Changes to a 65-residue minibinder against a Bacteroidota YceI-like protein

The target, a lipid/polyisoprenoid-binding YceI-like domain-containing protein: MKKVSFILSALAFVAFTQTSIAAPSTSPVSTKASSIVWNAKKVTGEHTGTIGISAGKLVVNKNQITGGNFTIDMKSIVCKDITDPEYNKKFVGHISSGDFFEIEKFPTAQFVITKVAGNQVSGNLTIKGITKAISFPAQIAVNNGKVSAKANITIDRTDYDIKFGSKKFFESIGDKAIFDDFSLAVTLVSE

The starting binder: LDAEMRRFLAEHLRFLRAVLRAQGEDPNSPEASMRLLRQVHHGHLDPQEIRNALAVHREVVREAQ

A model of the two together, with the target as the first chain:
């Protein structure tokens, strides 16, 4: 029965030419290739520096980010612009204290992605044990299984109960000082 | 220092000039103004912040003459 065997072989060949569907996957964040640059302003000037990501992962489905979580090492904070070592130490010590981040009690911050719609990323940011939902645009690229993302994020520190210097001197000027915001320039790269 | 931050710093220093006058100090003295600025900020000022404040102090004094 040559015709039946030939038809069966053709169907078997078609069955093995399956359509490949990319399964959801998790990609570790490269802590070495990723960075967070922070900038903070006060009436007398501004400061800039870095803070490290100690762990993270991205959830990728069909070449799109659908989730992720990231741990920020609050103990890794570095001030880059204060060149005098004594004043640099005083600045870092102050923002590490109970006046600000209280790093001994809260050594990490966390970000958990809740939604990605196009270039808009939404998630829950936890700083100082306080969780707030945030949303921001990001530039996201997926190339040969590698993910890269860039975002500029503005955070109001008073949302996280970080109020030192917000009201003490400028209450006569306004309720929310222009110094409540700090910015993060995030570069995120997967392994 | 951007223009908005400079405006707020100038107003901050004008307020401190009024405090200095009330204390019987010279409101045009950079030394007295910086001492009071450090006190108000609880010593949390680095050398660049002091340089910024001195530059704006000179402008505020000039405008007051």
């Amino acid at each position: 029965m040559k015709k039946v065997s030939f038809i069966l072989s053709a169907l078997a060949f078609v069955a093995f030419t399956q359509t490949s569907i990319a399964a959801p996957s998790t990609s570790p964040v490269s802590t070495k290739a990723s960075s967070i640059v922070w900038n903070a302003k006060k009436v007398t000037g501004e400061h800039t520096g870095t803070i490290g990501i100690s762990a993270g992962k991205l959830v990728v489905n069909k070449n799109q980010i659908t989730g992720g979580n990231f741990t920020i090492d609050m103990k890794s904070i570095v001030c880059k612009d204060i060149t005098d070592p004594e004043y640099n130490k005083k600045f870092v010590g102050h923002i590490s204290s109970g006046d600000f981040f209280e790093i001994e009690k809260f050594p990490t911050a966390q970000f958990v992605i809740t939604k990605v719609a196009g270039n808009q990323v939404s998630g829950n940011l936890t700083i100082k044990g306080i969780t707030k939902a945030i949303s921001f645009p990001a530039q996201i690229a997926v190339n040969n299984g590698k993910v890269s993302a860039k975002a500029n994020i503005t955070i109001d520190r008073t949302d996280y109960d970080i109020k030192f210097g917000s009201k003490k001197f400028f209450e006569s000027i306004g309720d929310k000082a222009i110094f409540d915001d700090f910015s993060l320039a995030v570069t995120l790269v997967s392994e | 220092l951007d223009a908005e931050m400079r405006r707020f710093l100038a107003e901050h220093l004008r307020f401190l000039r009024a405090v200095l006058r009330a204390q019987g100090e010279d409101p045009n003295s950079p030394e007295a103004s910086m001492r009071l600025l450090r006190q108000v900020h609880h010593g949390h000022l680095d050398p660049q912040e002091i340089r910024n404040a001195l530059a704006v102090h000179r402008e505020v004094v000039r405008e007051a003459q």

The target site includes a strand-and-loop segment (K41 to G45, and H47), a helix bearing Y87, F91 and H94, loop residue D99, and a partly helical stretch from F164 to F179 rich in hydrophobic side chains. All structures and binding outcomes here are predicted, not measured. The starting binder, which cannot be placed reliably on the target, is the first working design.

Candidate 1 pairs F15L in binder helix 1 with L45V in a loop. For this binder, the pair is predicted to hinder binding. Both changes shrink hydrophobic side chains, but without a dependable pose no contact explains the loss.

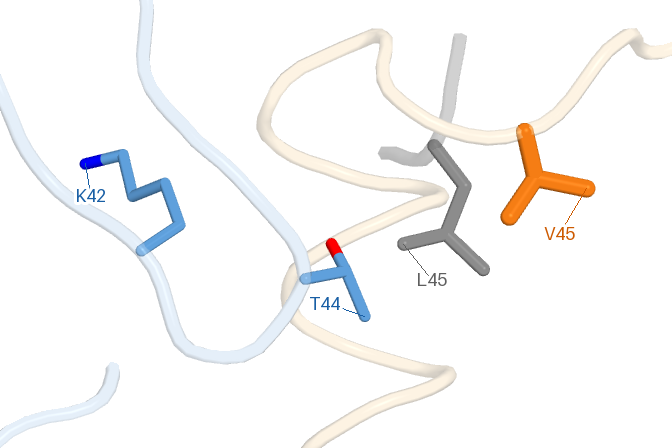
L45V beside target K42 and T44, with the old side chain gray, the new one orange and target residues blue. In every panel, a dashed line is a polar contact in that particular model; the description keeps to bonds found in a majority of the models.

Candidate 2 has M5R in helix 1 and D46M in a loop. This variant is expected to lose affinity for the target. It adds a positive charge and removes a negative one, but its placement is too uncertain to interpret.

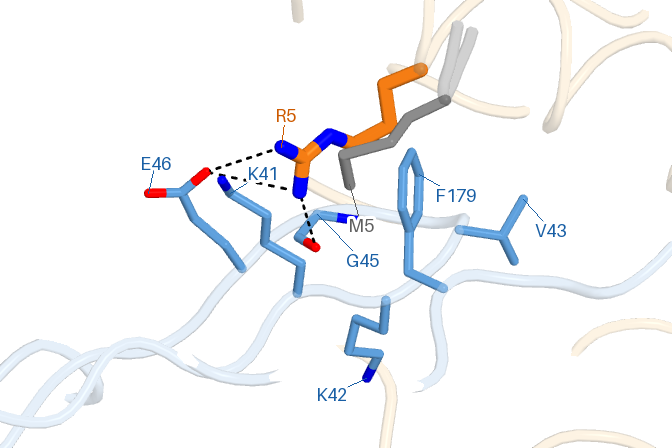
M5R with target K41, K42, V43 and F179.

Candidate 3 combines F15L with the loop change H44R. On this binder, they give looser predicted binding. The pose is again unresolved, and so is the cause.

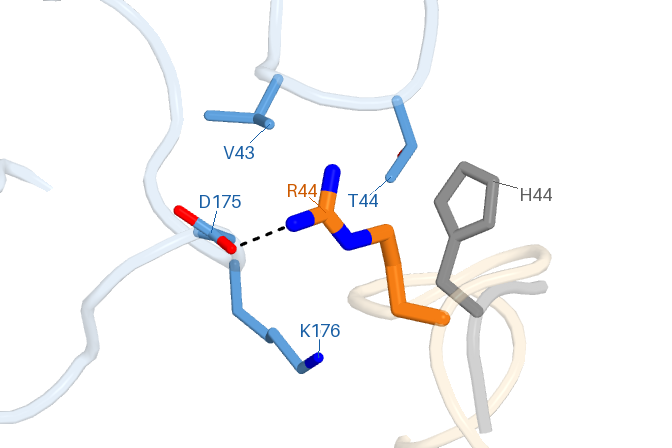
H44R near target V43, T44, D175 and K176, with the old binder laid onto the new pose.

Candidate 4 is H41F, in helix 2. Relative to the working design, it makes the modelled interaction weaker. A polar ring becomes nonpolar, with no trustworthy contacts for either.

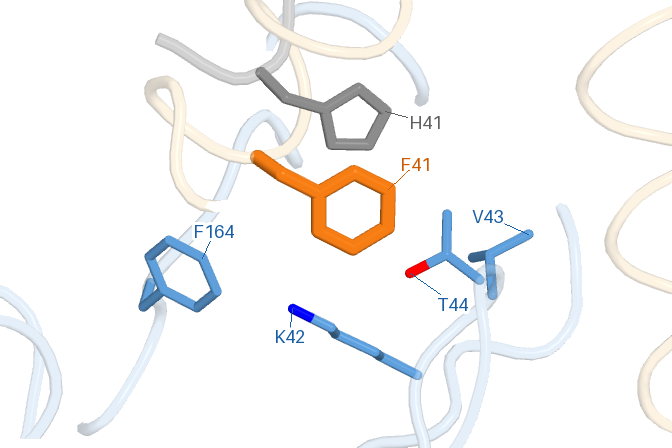
H41F with target K42, V43, T44 and F164.

Candidate 5 carries D2L, in the N-terminal loop, and M5F. In the prediction, these seem to disfavor complex formation. The more hydrophobic N-terminus still leaves the binder without a settled position.

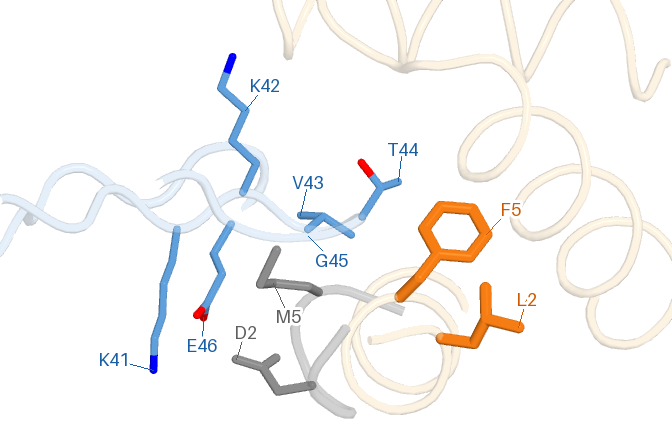
M5F and D2L alongside target K41 through E46.

Candidate 6 is H41Y with D46G. The prediction flags a possible affinity loss. Neither the larger ring nor the more flexible loop can be tied to a contact, and the starting sequence remains the working design.

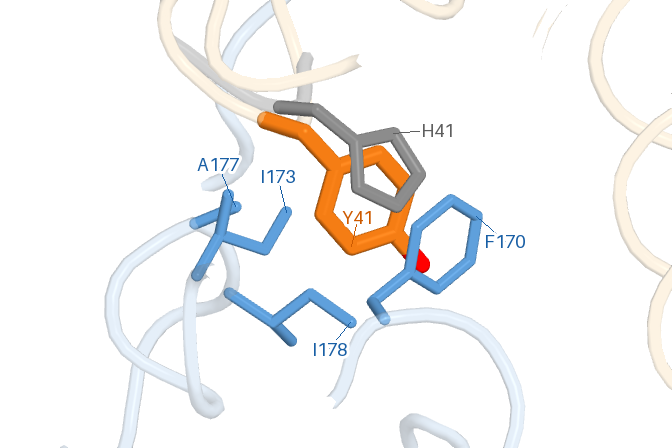
H41Y near target F170, I173, A177 and I178, with the old binder overlaid on the new pose.

Candidate 7 joins M5Q to Q39E in helix 2. For this binder, the pair is predicted to help binding. A defined pose appears: binder Q5 hydrogen-bonds to the backbone of target K42 and G45 and rests against target F179, while binder E39 makes no consistent contact. Glutamine's amide can both donate and accept hydrogen bonds, which may suit this backbone better than methionine, arginine or phenylalanine, though its effect is not isolated. Both changes carry forward.

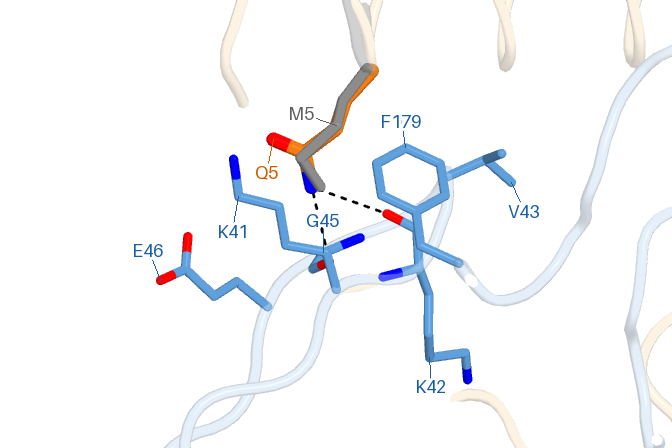
M5Q with target K42, G45 and F179.

Candidate 8 has H12I in helix 1 and H44D. The variant is expected to gain affinity. Binder I12 keeps the histidine's contacts with target V43 and I173 and exchanges target D175 for A177, a plausible fit for a nonpolar side chain. Binder D44 retains a backbone hydrogen bond to target K42 and a hydrogen bond to target H94, while its packing shifts from that histidine to target F91. Binder F15 and L16 also reach target F170, and binder Q5 meets target K41. Credit cannot be divided, and both changes are kept.

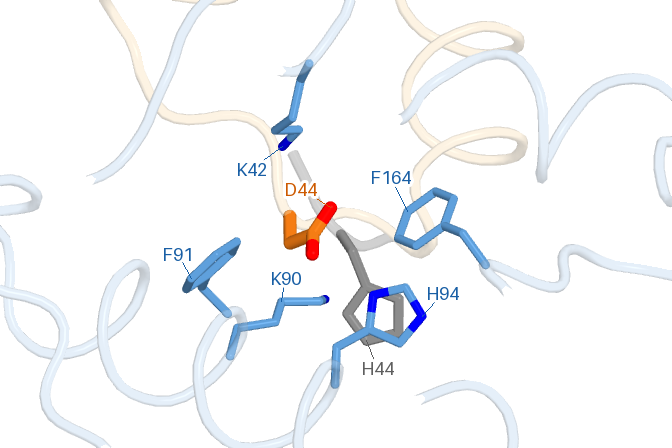
H44D among target K42, F91 and H94.

Candidate 9 is F15I with A53M in helix 3. This binder is predicted to hold the target far more loosely. Binder I15 still touches target I173 but lacks the phenylalanine's contact with target F170, and binder M53 loses the alanine's faint contact with target T44. Elsewhere, binder H41 gains target K42, but binder I12 and H42 part from target A177 and G165, respectively. Lost aromatic packing may contribute, although either change could be responsible. Neither is kept.

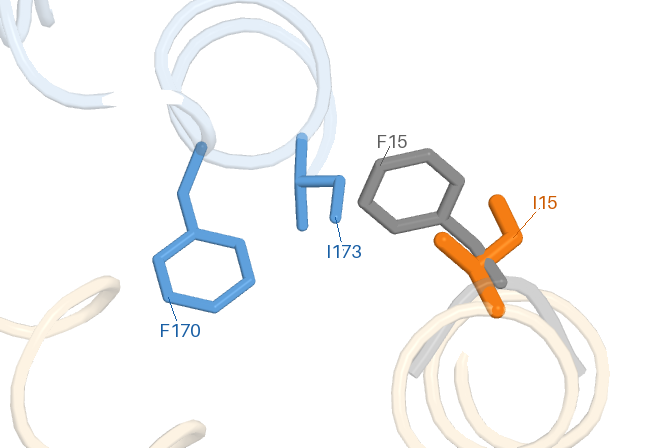
F15I beside target F170 and I173.

Candidate 10 combines L9F in helix 1 with H42L in a loop. Relative to the working design, they make the computed interaction much weaker. Binder L9 lies against target V43 and T44, while binder H42 sits by target H94 and F164 and hydrogen-bonds to the backbone of target G165 and S166. After the changes, no reliable pose remains. Phenylalanine may be too bulky, and leucine's side chain cannot hydrogen-bond. The pair is dropped.

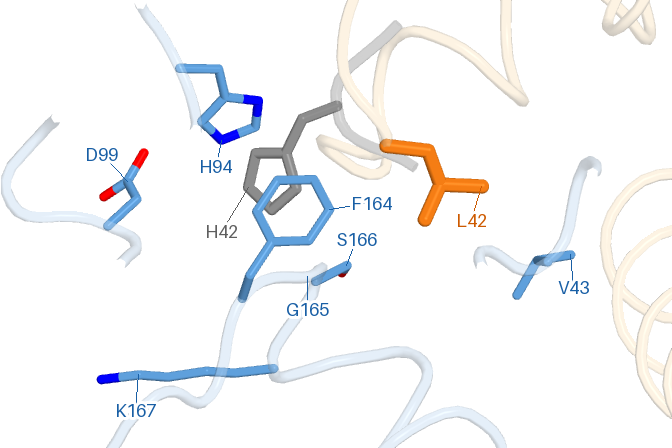
H42L with target H94, D99, F164, G165 and S166.

Candidate 11 is E4L, in helix 1. It seems to leave predicted complex formation essentially unaffected. Both side chains lean on target F179, suggesting that this contact needs no charge. Binder Q5 loses target K41 and binder F15 loses target F170, at little apparent net cost, so the latter contact alone may not explain candidate 9. The working design keeps E4.

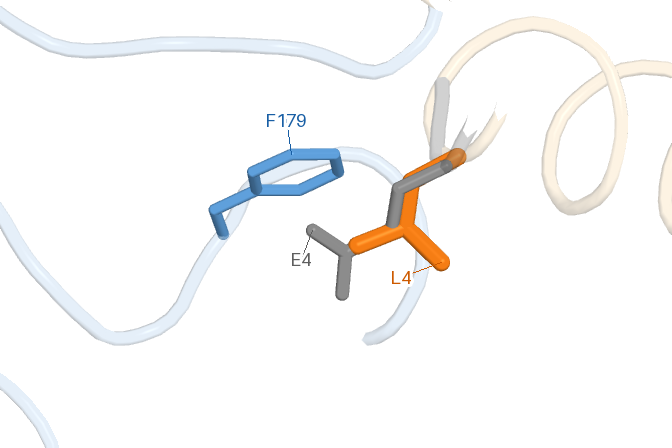
E4L next to target F179.

Candidate 12 carries Q5L and I12L. The prediction flags a possible large affinity loss. The binder can no longer be placed with confidence. Leucine cannot reproduce binder Q5's hydrogen bonds to the target backbone, and its branching may fit target V43, I173 and A177 less well than binder I12 does. The effects are not separable, and both changes are discarded.

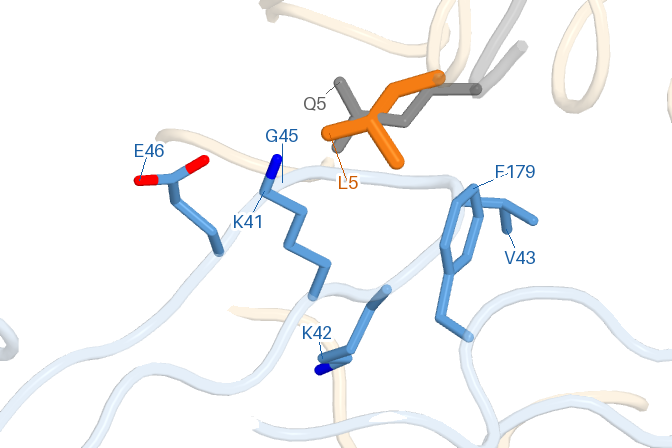
Q5L with target K41, K42, V43, G45 and F179.

Candidate 13 is H41F again, now on the current working design. For this binder, it is predicted to help binding. The histidine touches only target A177, whereas phenylalanine also reaches target K42 and T44, probably bridging the two segments with its nonpolar ring. Binder H42 gains a hydrogen bond to target D99 while losing its packing on target H94 and its bond to target G165, and binder E39 loses a contact with target F170. H41F carries forward. The contrast with candidate 4 suggests that it pays only once other residues establish the pose.

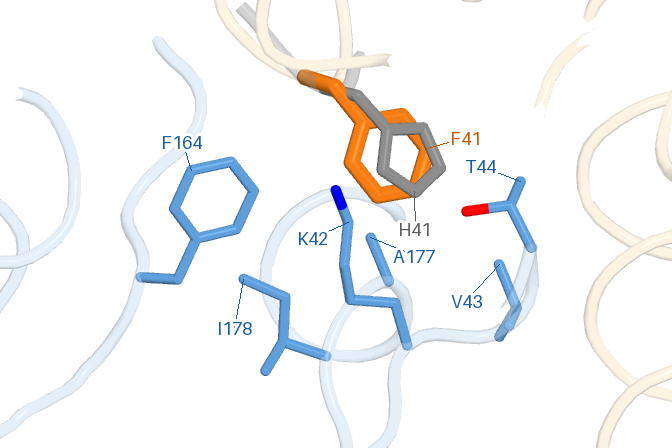
H41F among target K42, T44, F164 and A177.

Candidate 14 has F8L and L20A, both in helix 1. The variant is expected to gain affinity. Binder L8 preserves the contact with target F179 and adds target V43, perhaps because leucine fits between them more easily than a rigid ring. Binder position 20 has no lasting target contact before or after, though an indirect contribution is possible. Both join the working design.

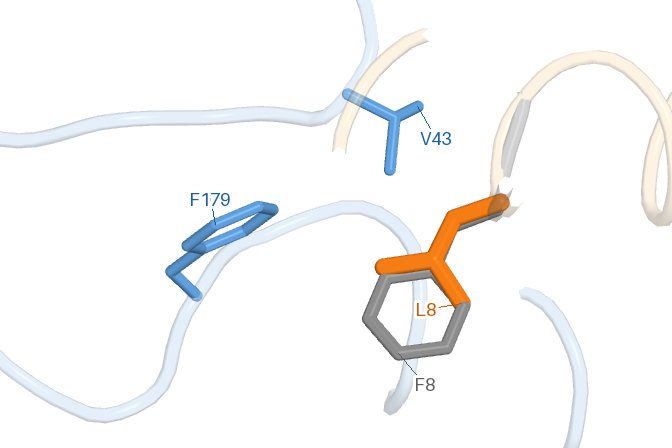
F8L with target V43 and F179.

Candidate 15 is the reversal F41H. On this binder, it gives looser predicted binding. In the working design, F41 now spans target K42, V43, T44, F164 and A177, of which histidine retains only F164. This supports a nonpolar ring in this pose, and binder F41 stays.

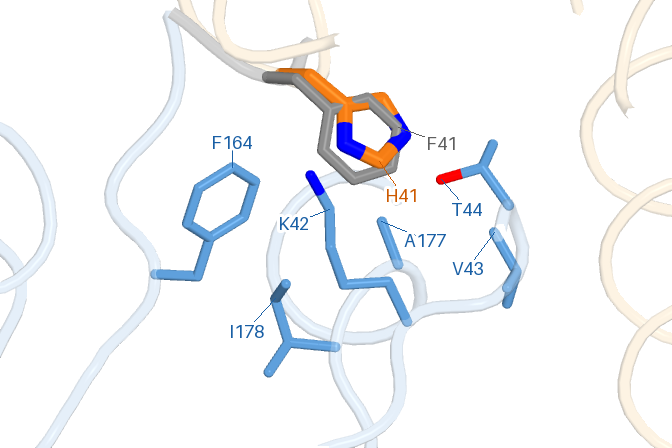
F41H among target K42, V43, T44, F164 and A177.

Candidate 16 is N52R, in helix 3. Relative to the working design, it makes the modelled interaction weaker. Both residues hydrogen-bond to the backbone of target T44, so the contacts do not explain the difference. Binder N52 is retained.

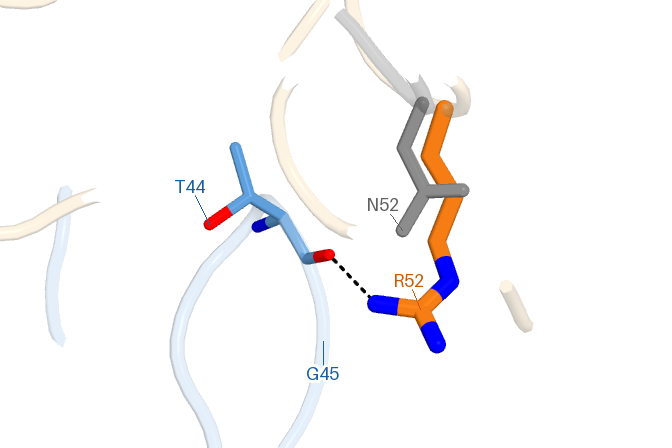
N52R beside target T44 and G45.

Candidate 17 pairs L16F in helix 1 with F41P. In the prediction, they seem to strongly disfavor complex formation. The pose becomes uncertain, leaving no dependable counterpart to binder L16's contact with target F170 or binder F41's broad packing. Proline removes the aromatic ring and may distort helix 2, while the larger residue at binder position 16 could crowd the interface. Neither is adopted.

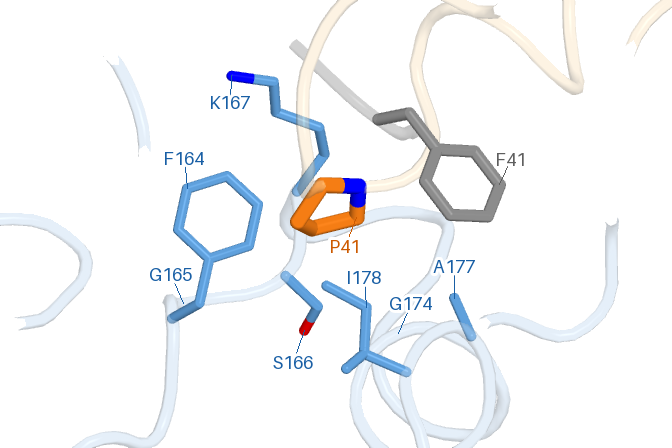
F41P near target F164, G165, A177 and I178.

The best design is candidate 14, carrying M5Q, F8L, H12I, L20A, Q39E, H41F and H44D. It has a confidently modelled interface and is predicted to bind far better than the start.

Its sequence: LDAEQRRLLAEILRFLRAVARAQGEDPNSPEASMRLLREVFHGDLDPQEIRNALAVHREVVREAQ

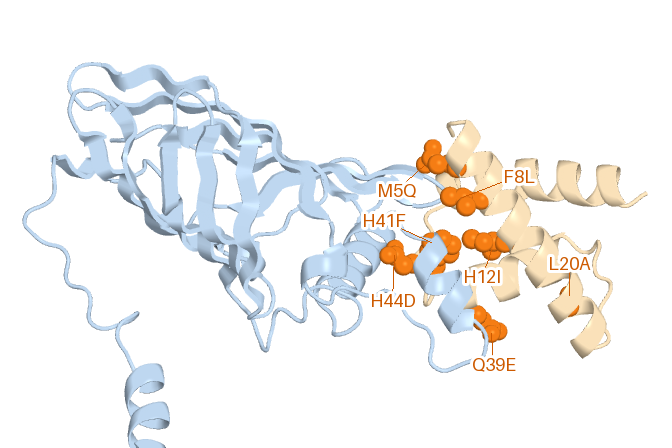
The final complex, with the target pale blue, the binder pale orange and side chains that differ from the start as orange spheres.

Against this target, the predictions favor a hydrophobic face on binder helix 1: aliphatic L8, L9 and I12 around target V43, with binder F15 and L16 against target F170. Once that helix is seated, they favor phenylalanine at binder position 41, linking target K42 to T44 with target F164 and A177. This is the best-isolated preference.

Around that core, they favor hydrogen-bonding side chains: binder Q5 for the backbone of target K42 and G45, binder H42 for target H94 and D99, and binder N52 for the backbone of target T44. Acidic residues meet the lysines, with binder D2 forming a salt bridge to target K41, and binder D44 and E49 to target K42. Binder position 4 accepts either glutamate or leucine.

In this pose, the predictions argue against histidine at binder position 41 and arginine at 52. The largest predicted losses come from F15I with A53M, L9F with H42L, Q5L with I12L, and L16F with F41P. Although paired, these suggest avoiding hydrophobic replacements for the polar anchors, proline in helix 2, and reshaping of binder positions 9, 12, 15 and 16.